Design review of an antibody Fv against a Nudix hydrolase domain-containing protein

The target, a Nudix hydrolase domain-containing protein, has this sequence: MDIRIAAYSVIVDGDRILLAHWNERGRSGWTLPGGGIEPGEDPVDAVVREIAEETGFEAETEELLGLDSKVIPAEERFALRSGPLHALRIVYRARVIGGILTNEVGGSTDEAAWFPLDGIPSHRVDLVDAALSMAGLTRG

The starting Fv is: VH: QVQLVQSGAEVKKPGASVKVSCKAFGYNIAFYYIHWVRQAPGQGLEWVGWIFPRSGGTNYAQKFQGRVTMTRDTSISTAYMELSRLRSDDTAVYYCARKLGKYGILDIWGQGTMVTVSS VL: DIQMTQSPSSVSASVGDRVTIACRASESIDDYLNWYQQRPGKAPQLLIVAASNLHSGVPSRFSGSGSGTDFTLTINSLQPEDFATYYCQQDDDGIITFGGGTKLEIK

Predicted structure:
């Protein structure tokens, strides 16, 4: 079974959250800014790097919100893989300290945008809802 | 208008060291990996290693372990590569490049720094 | 480490020809394969991302294909400015490997 470790960010400014539009191999959905951790890379460094790449913003982390663990069955993976994927997703609260909102070019995301917390796109990955719960931003 | 500008050509004797600089313009160097790649005359591209300037973390290709040191000064947007105990087969053009995205593209390259090692 | 093998090492062709360059990985890299063009005396420049996606500003006469271990770069209707050396490249967990290069000479 393959293991993937990634770091993601919850960035809220007022009543808006920053999301990135994942678009890869015929699948898409809004997700948190973030991505895979490179070998030897601290999770904090990975998340600020991915925020810069995907959104154009310079950011810093404020706190660890939690860790999400999910096993993706082999038949649900993108590529022809022989085994399931164990995804470990580290979630940070972060804030923007600079930069200008810019869409990624040539990567796995194609748009970054702010959304109202009460108007988050329905076409989104499950990580968004898990992270909102970790951050205490879910509606009862 | 993103650009990487490298220090000028160097001529060194065997056993010496060389330090090549790579200054970034138009973006914040702290948030992106810088990779170093060299090319001996008439030869292909050879990866030397990377640095993540925010943390200073590095990873070097096995053949350069113990001879290469990569550093940075984010206050002046500059990355450095130092290669010690030079020998004639270290003669090459040394490039810095920014790595971007999950596919590991090297989207912006410096102009290259020729390092010549001769007795 | 993943080994990248390019072929041919060089090719001569005329303006207007179609040229195909191959790159083979020693193990599957899915579509995580990029192509670069290097003109004489210049730094390499990104040409194709993820096997088949043209980088911004790259002419449509360039195309890439493949996945797994076998990849190709094709230049349709060769132009004089395409005289260059072409490299494939992959990134395996931060370790970058280049193919040996293919030198394209225009007759």
């Amino acid at each position: 079974m393959d293991i993937r470790i990634a770091a993601y960010s919850v960035i809220v400014d007022g009543d808006r959250i920053l999301l990135a539009h994942w678009n890869e191999r015929g699948r898409s959905g809004w997700t948190l800014p973030g991505g895979g951790i490179e070998p030897g890379e601290d999770p904090v460094d990975a998340v600020v790097r991915e925020i810069a790449e995907e959104t154009g913003f310079e950011a810093e982390t404020e706190e660890l919100l939690g860790l999400d663990s999910k096993v993706i069955p082999a038949e649900e993976r993108f590529a022809l893989r022989s085994g399931p994927l164990h995804a470990l997703r580290i979630v940070y609260r972060a804030r923007v300290i600079g930069g200008i909102l810019t869409n990624e070019v040539g990567g796995s995301t194609d748009e970054a945008a702010w959304f109202p917390l009460d108007g988050i796109p329905s076409h989104r990955v499950d990580l968004v809802d898990a992270a909102l719960s970790m951050a205490g931003l879910t509606r009862g | 208008q993103v650009q990487l500008v490298q220090s000028g050509a160097e001529v060194k004797k065997p056993g010496a060291s060389v330090k090549v600089s790579c200054k970034a313009f138009g973006y914040n160097i702290a948030f992106y990996y810088i990779h170093w790649v060299r090319q001996a005359p008439g030869q292909g591209l050879e990866w030397v290693g990377w640095i993540f300037p925010r943390s200073g973390g590095t990873n070097y290709a096995q053949k350069f372990q113990g001879r290469v040191t990569m550093t940075r000064d984010t206050s002046i947007s500059t990355a450095y590569m130092e290669l010690s105990r030079l020998r004639s087969d270290d003669t090459a053009v040394y490039y810095c490049a920014r790595k971007l995205g999950k596919y590991g593209i090297l989207d912006i390259w410096g102009q290259g720094t020729m390092v010549t090692v001769s007795s | 480490d993943i080994q990248m093998t390019q072929s041919p090492s060089s090719v001569s062709a005329s303006v207007g020809d179609r040229v195909t360059i191959a790159c083979r990985a020693s193990e599957s890299i899915d579509d995580y394969l990029n192509w670069y063009q290097q003109r004489p005396g210049k730094a390499p420049q990104l040409l194709i991302v993820a096997a088949s996606n043209l980088h911004s500003g790259v002419p449509s006469r360039f195309s890439g294909s493949g996945s797994g271990t076998d990849f190709t770069l094709t230049i349709n209707s060769l132009q004089p400015e395409d005289f260059a050396t072409y490299y494939c490249q992959q990134d395996d967990d931060g370790i970058i490997t280049f193919g040996g290069g293919t030198k394209l000479e225009i007759k």

The site centres on a helical stretch bearing D45, V48, R49, A52 and E53. Around it lie strand residues E24 and E58 and loops that include R25, E38 to E41, L80 and E104 to S108, making a largely acidic surface. Binder residues are marked HC for heavy chain or LC for light chain, and unmarked residues are the target's. Numbering is sequential along each chain. All structures and outcomes here are computed, and none has been checked by experiment.

Each step makes a substitution in the incumbent, the best design up to that point. The first is HC Y32F in CDR-H1, where the tyrosine lies against A52 and E53 and hydrogen-bonds to the A52 backbone. The variant is predicted to bind more strongly than the start and becomes the incumbent. Phenylalanine keeps the packing without the hydrogen bond, so the hydroxyl may not repay the cost of shedding its water.

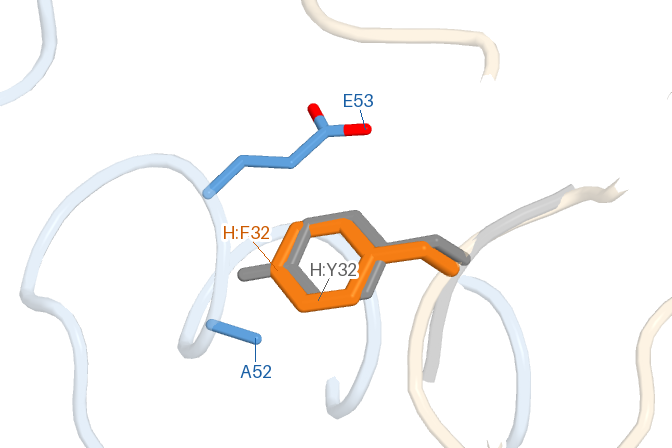
HC Y32F beside A52 and E53, with the old side chain gray, the new one orange and target residues blue. Here and below, any dashes link polar atoms that lie close in one sampled model; the text counts only contacts that most of the models share.

LC D93Y replaces a CDR-L3 aspartate that rests on P39. It makes the modelled binder less sticky and is dropped. Tyrosine also rests on P39, apparently adding bulk and giving up a charge for no new interaction.

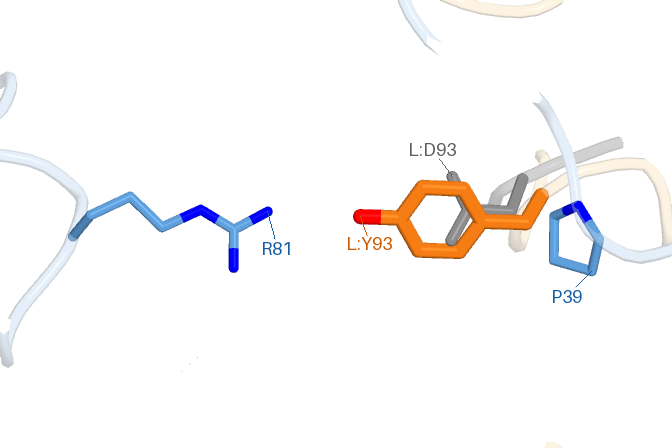
LC D93Y with P39 and R81.

LC N53R changes a CDR-L2 asparagine that has no lasting contact with the target. Predicted affinity rises, and the substitution is carried forward. Arginine reaches G106 and hydrogen-bonds to the G107 backbone. LC V49 also meets G106 and HC Y103 gains a hydrogen bond to E24, while HC S55 loses its bond to D45. A better hold on the glycine-rich loop probably explains the gain.

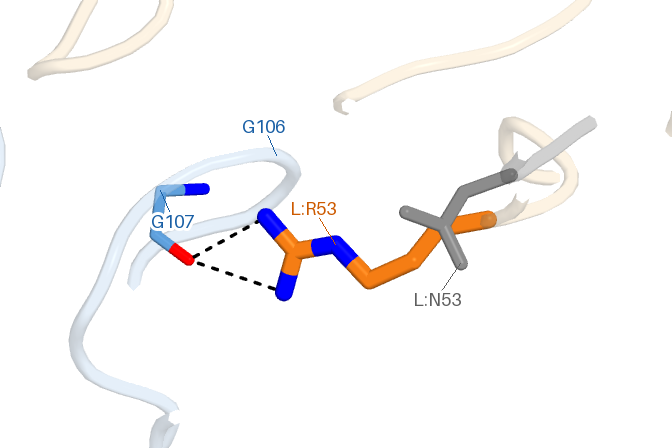
LC N53R with G106 and G107.

HC S55Y alters a CDR-H2 serine that now only grazes D45. This variant is computed to be a far weaker binder than the incumbent. Tyrosine settles against D45, but HC R54 loses both its salt bridge to D45 and its contact with V48, suggesting that the ring crowds its neighbour.

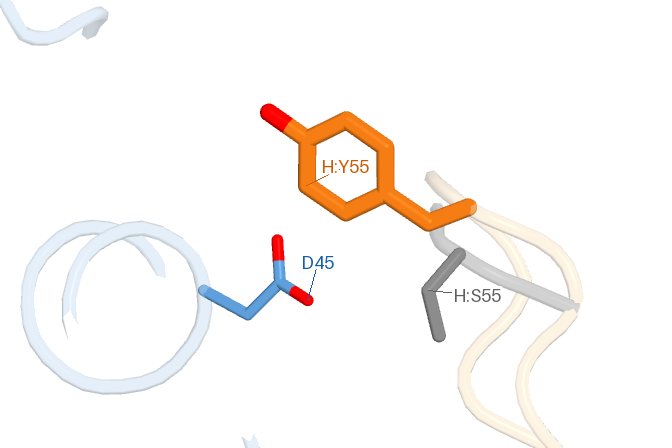
HC S55Y with D45.

HC Y33F removes the hydroxyl from a CDR-H1 tyrosine that hydrogen-bonds to E41 and lies against E41 and R49. Predicted binding is about the same, so the incumbent stays. The ring keeps its packing and adds E38. Elsewhere, gains such as HC W50 against E41 and HC F52 against V48 may offset losses that include the HC R54 salt bridge.

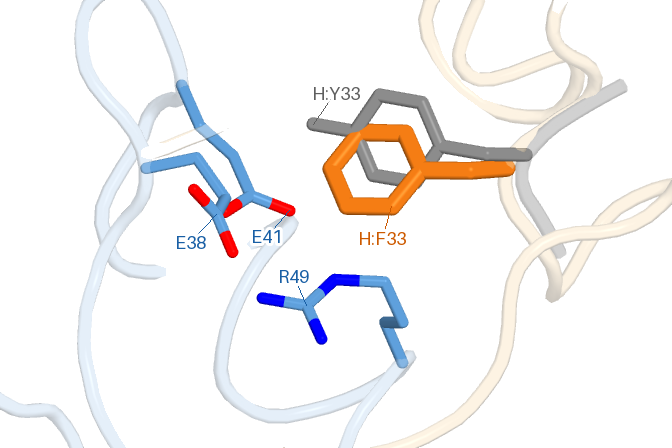
HC Y33F with E38, E41 and R49.

HC Y33E puts an acid in place of the same tyrosine on E41 and R49. Modelled affinity falls. Glutamate forms a salt bridge with R49 but sits close to E38 and E41, and that repulsion, along with the missing ring, probably outweighs the new pairing.

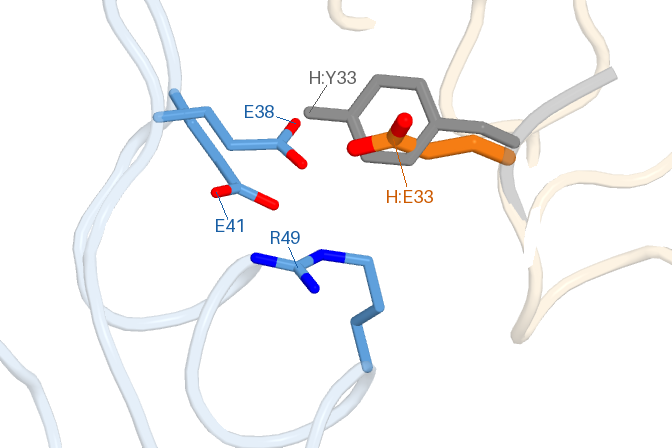
HC Y33E with E38, E41 and R49.

LC D93E lengthens the acidic side chain touching P39. The variant is expected to bind about as well as the incumbent and is not adopted. Glutamate still touches P39, and LC D30 loses a salt bridge to R81 at no evident cost. Either acid seems to suit this position.

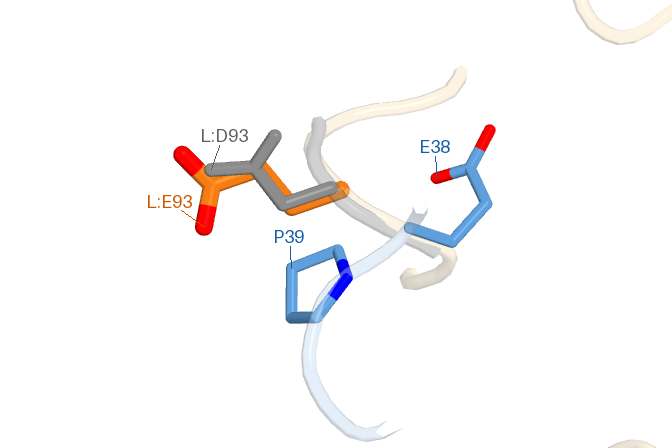
LC D93E with E38 and P39.

HC S55K places a positive charge where serine just brushes D45. It weakens predicted binding. Lysine lies against D45 and forms salt bridges with D42 and D45, so the contacts do not explain the loss. Together with the tyrosine result, it suggests that this position prefers a small residue.

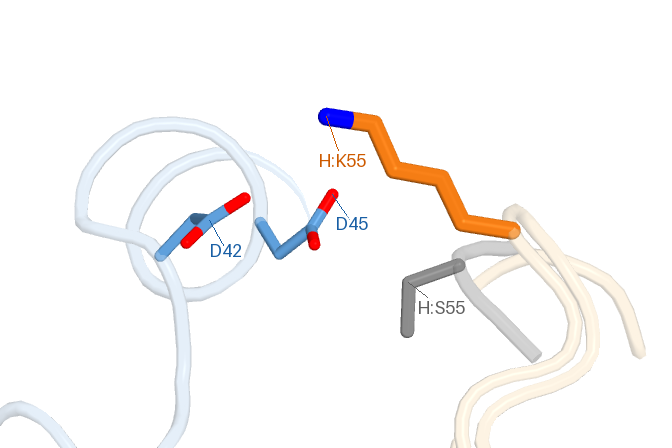
HC S55K with D42 and D45.

HC F31M replaces the CDR-H1 ring that sits on V48, A52 and E58. Computed affinity falls sharply. Methionine touches the same residues, and HC K102 gains contact with S108. The likely difference is quality of fit, since a flexible chain may cover this patch less well than a broad, rigid ring.

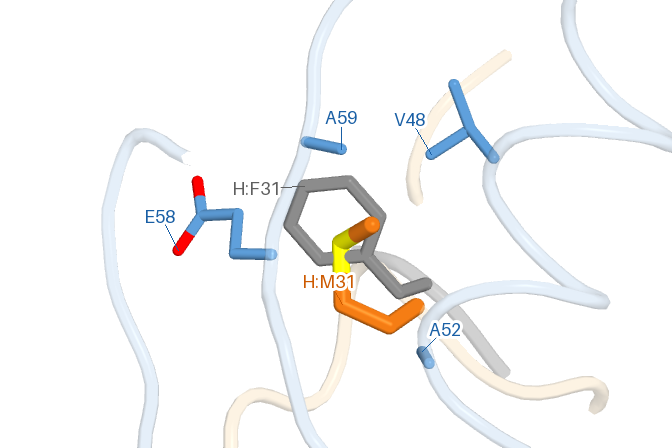
HC F31M with V48, A52, E58 and A59.

HC F52T shrinks a CDR-H2 residue that lies across D45 and R49. The variant is predicted to be a far weaker binder. Its complex cannot be modelled reliably, so the new contacts are unknown, but the ring plausibly helps seat the heavy chain on the helix.

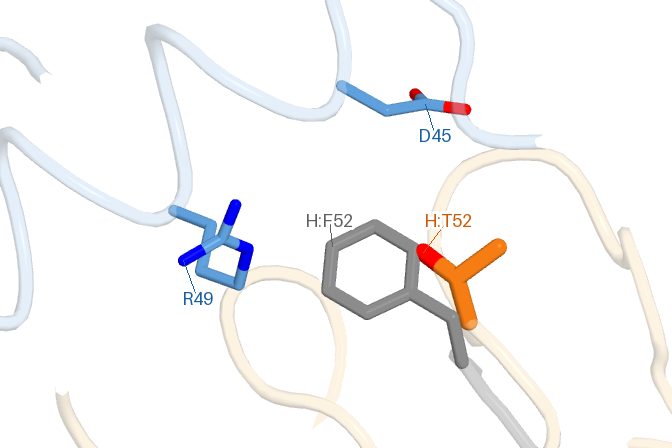
HC F52T with D45 and R49.

LC D93F exchanges the aspartate on P39 for a nonpolar ring. It loosens the binder's predicted hold. Phenylalanine keeps the P39 contact, while LC D91 ends up near the like-charged E38. Both aromatics fare worse here and glutamate does not, which points to lost charge or added bulk as the cause.

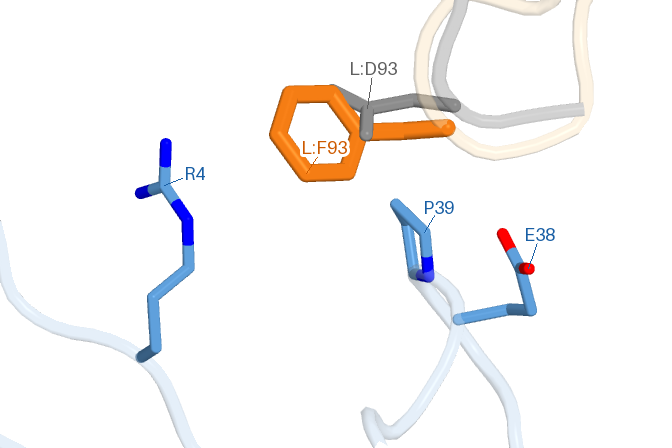
LC D93F with R4, E38 and P39.

HC N28R changes a CDR-H1 asparagine that touches and hydrogen-bonds to E58. Expected affinity drops. Arginine stays against E58 and forms a salt bridge, leaving no obvious explanation in the contacts. Ordering a long side chain may cost more than the bridge returns.

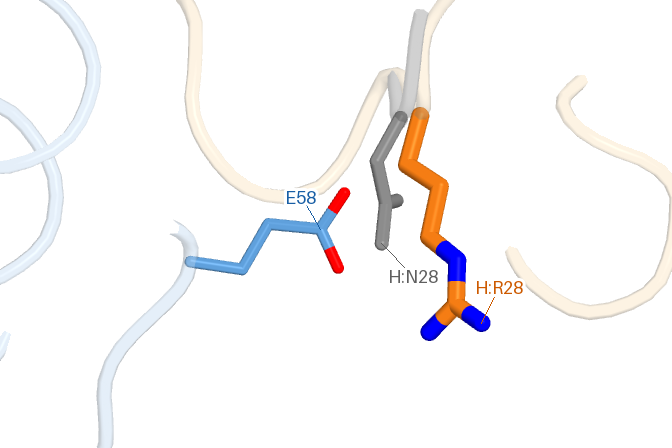
HC N28R with E58.

HC L100S replaces a CDR-H3 leucine that presses on E53. The variant is predicted to be a far stronger binder and becomes the incumbent. Serine hardly reaches E53, while HC K102 gains contact with S108 and LC D30 with L80. Those additions seem modest for so large a gain. Taking a greasy side chain away from a carboxylate, or giving the loop room to settle, may matter more.

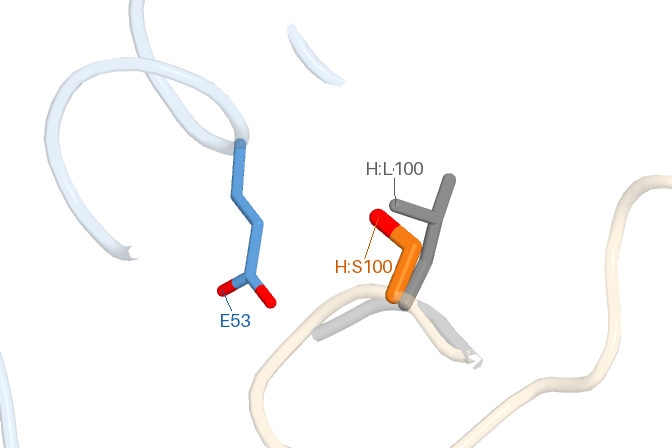
HC L100S with E53.

HC Y33Q swaps the tyrosine on E41 and R49 for a neutral amide. It leaves the modelled binder less sticky than the new incumbent. Glutamine hydrogen-bonds to E38 and still touches R49 but gives up E41, and among other shifts HC R54 loses D45 and V48. Of the replacements tried here only phenylalanine holds level, so the ring appears to be what counts.

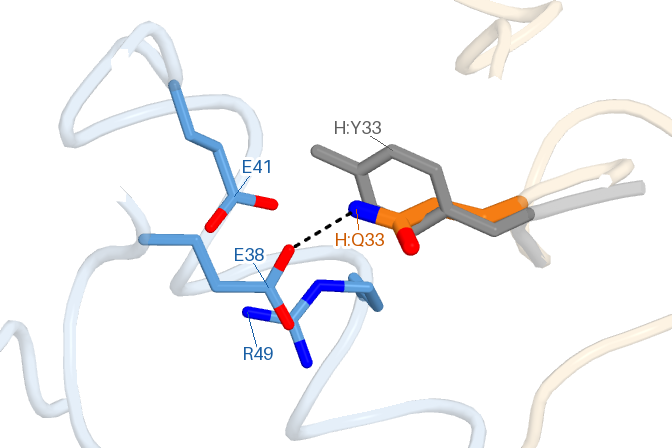
HC Y33Q with E38, E41 and R49.

HC Y103S shortens a CDR-H3 tyrosine that hydrogen-bonds to E24 and rests on G107. Predicted affinity falls steeply. Serine makes no persistent contact, the HC G101 backbone loses its hydrogen bond to E53, and HC K102 no longer packs against E24. The tyrosine may brace the loop as well as touch the target.

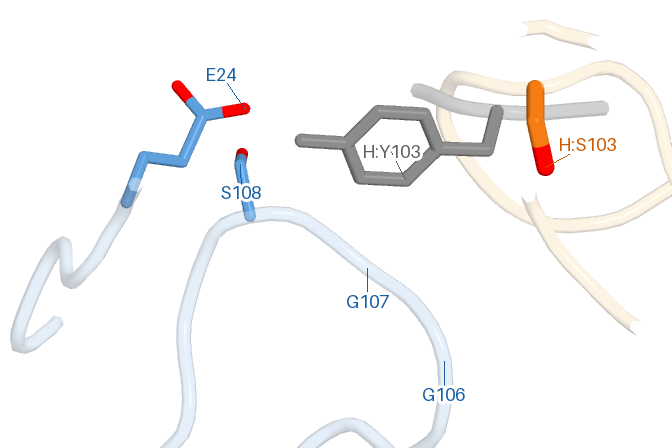
HC Y103S with E24, G106, G107 and S108.

HC Y103N puts an amide in place of that same tyrosine between E24 and G107. The variant is computed to bind far more weakly. Asparagine finds no stable partner, and the packing of HC K102 on E24 and LC D30 on L80 is lost. A polar group seems insufficient without the ring's reach and surface.

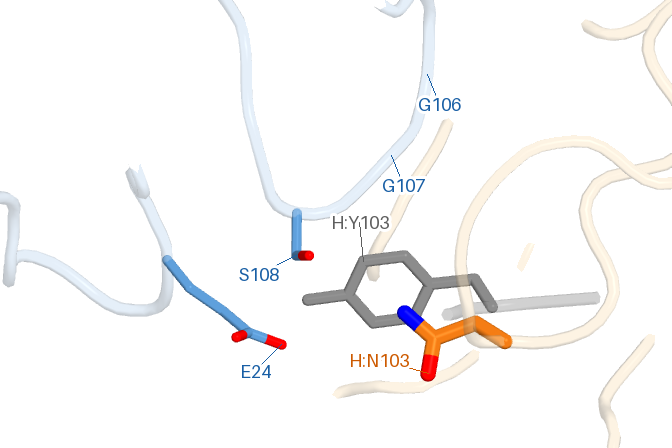
HC Y103N with E24, G106, G107 and S108.

HC N28D turns the asparagine bonded to E58 into an acid of similar size. Predicted binding is essentially unchanged, and the incumbent stays. Aspartate lies against E58 despite the like charge, with a backbone hydrogen bond, while LC D30 loses L80. Set beside the arginine result, this suggests that size matters more than charge here.

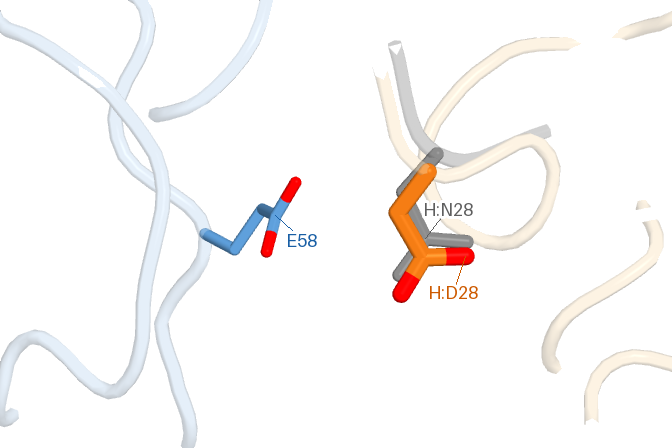
HC N28D with E58.

The best design of the series is HC Y32F + HC L100S + LC N53R, predicted to bind far more strongly than the start through a confidently modelled interface. Its sequence is: VH: QVQLVQSGAEVKKPGASVKVSCKAFGYNIAFFYIHWVRQAPGQGLEWVGWIFPRSGGTNYAQKFQGRVTMTRDTSISTAYMELSRLRSDDTAVYYCARKSGKYGILDIWGQGTMVTVSS VL: DIQMTQSPSSVSASVGDRVTIACRASESIDDYLNWYQQRPGKAPQLLIVAASRLHSGVPSRFSGSGSGTDFTLTINSLQPEDFATYYCQQDDDGIITFGGGTKLEIK

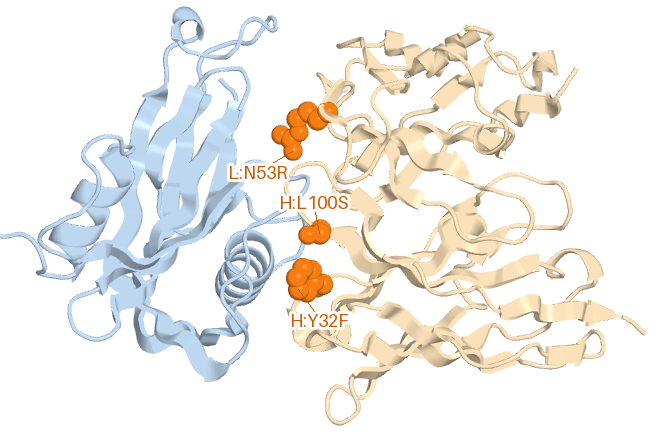
The final complex, with the target pale blue, the binder pale orange and the side chains of HC Y32F + HC L100S + LC N53R as orange spheres.

For this target, the predictions favor aromatic rings at the core of the interface: HC F31 on V48, A52 and E58, HC F52 on D45 and R49, tyrosine or phenylalanine at HC 33 on E41 and R49, and HC Y103 between E24 and G107. They prefer phenylalanine to tyrosine at HC 32, serine to leucine at HC 100 beside E53, and arginine to asparagine at LC 53 by the glycine-rich loop. HC 28 takes asparagine or aspartate, and LC 93 takes either acid. Salt bridges from HC R54 to D45, HC K102 to E24 and LC D31 to R25 are also present in the final model, though no substitution tests them directly.

The predictions argue against replacing the core rings with non-aromatic residues, enlarging HC 55, or putting an aromatic at LC 93. Nor do they favor adding positive charge simply because the site is acidic: lysine at HC 55 and arginine at HC 28 both find acidic partners, and both lower predicted affinity.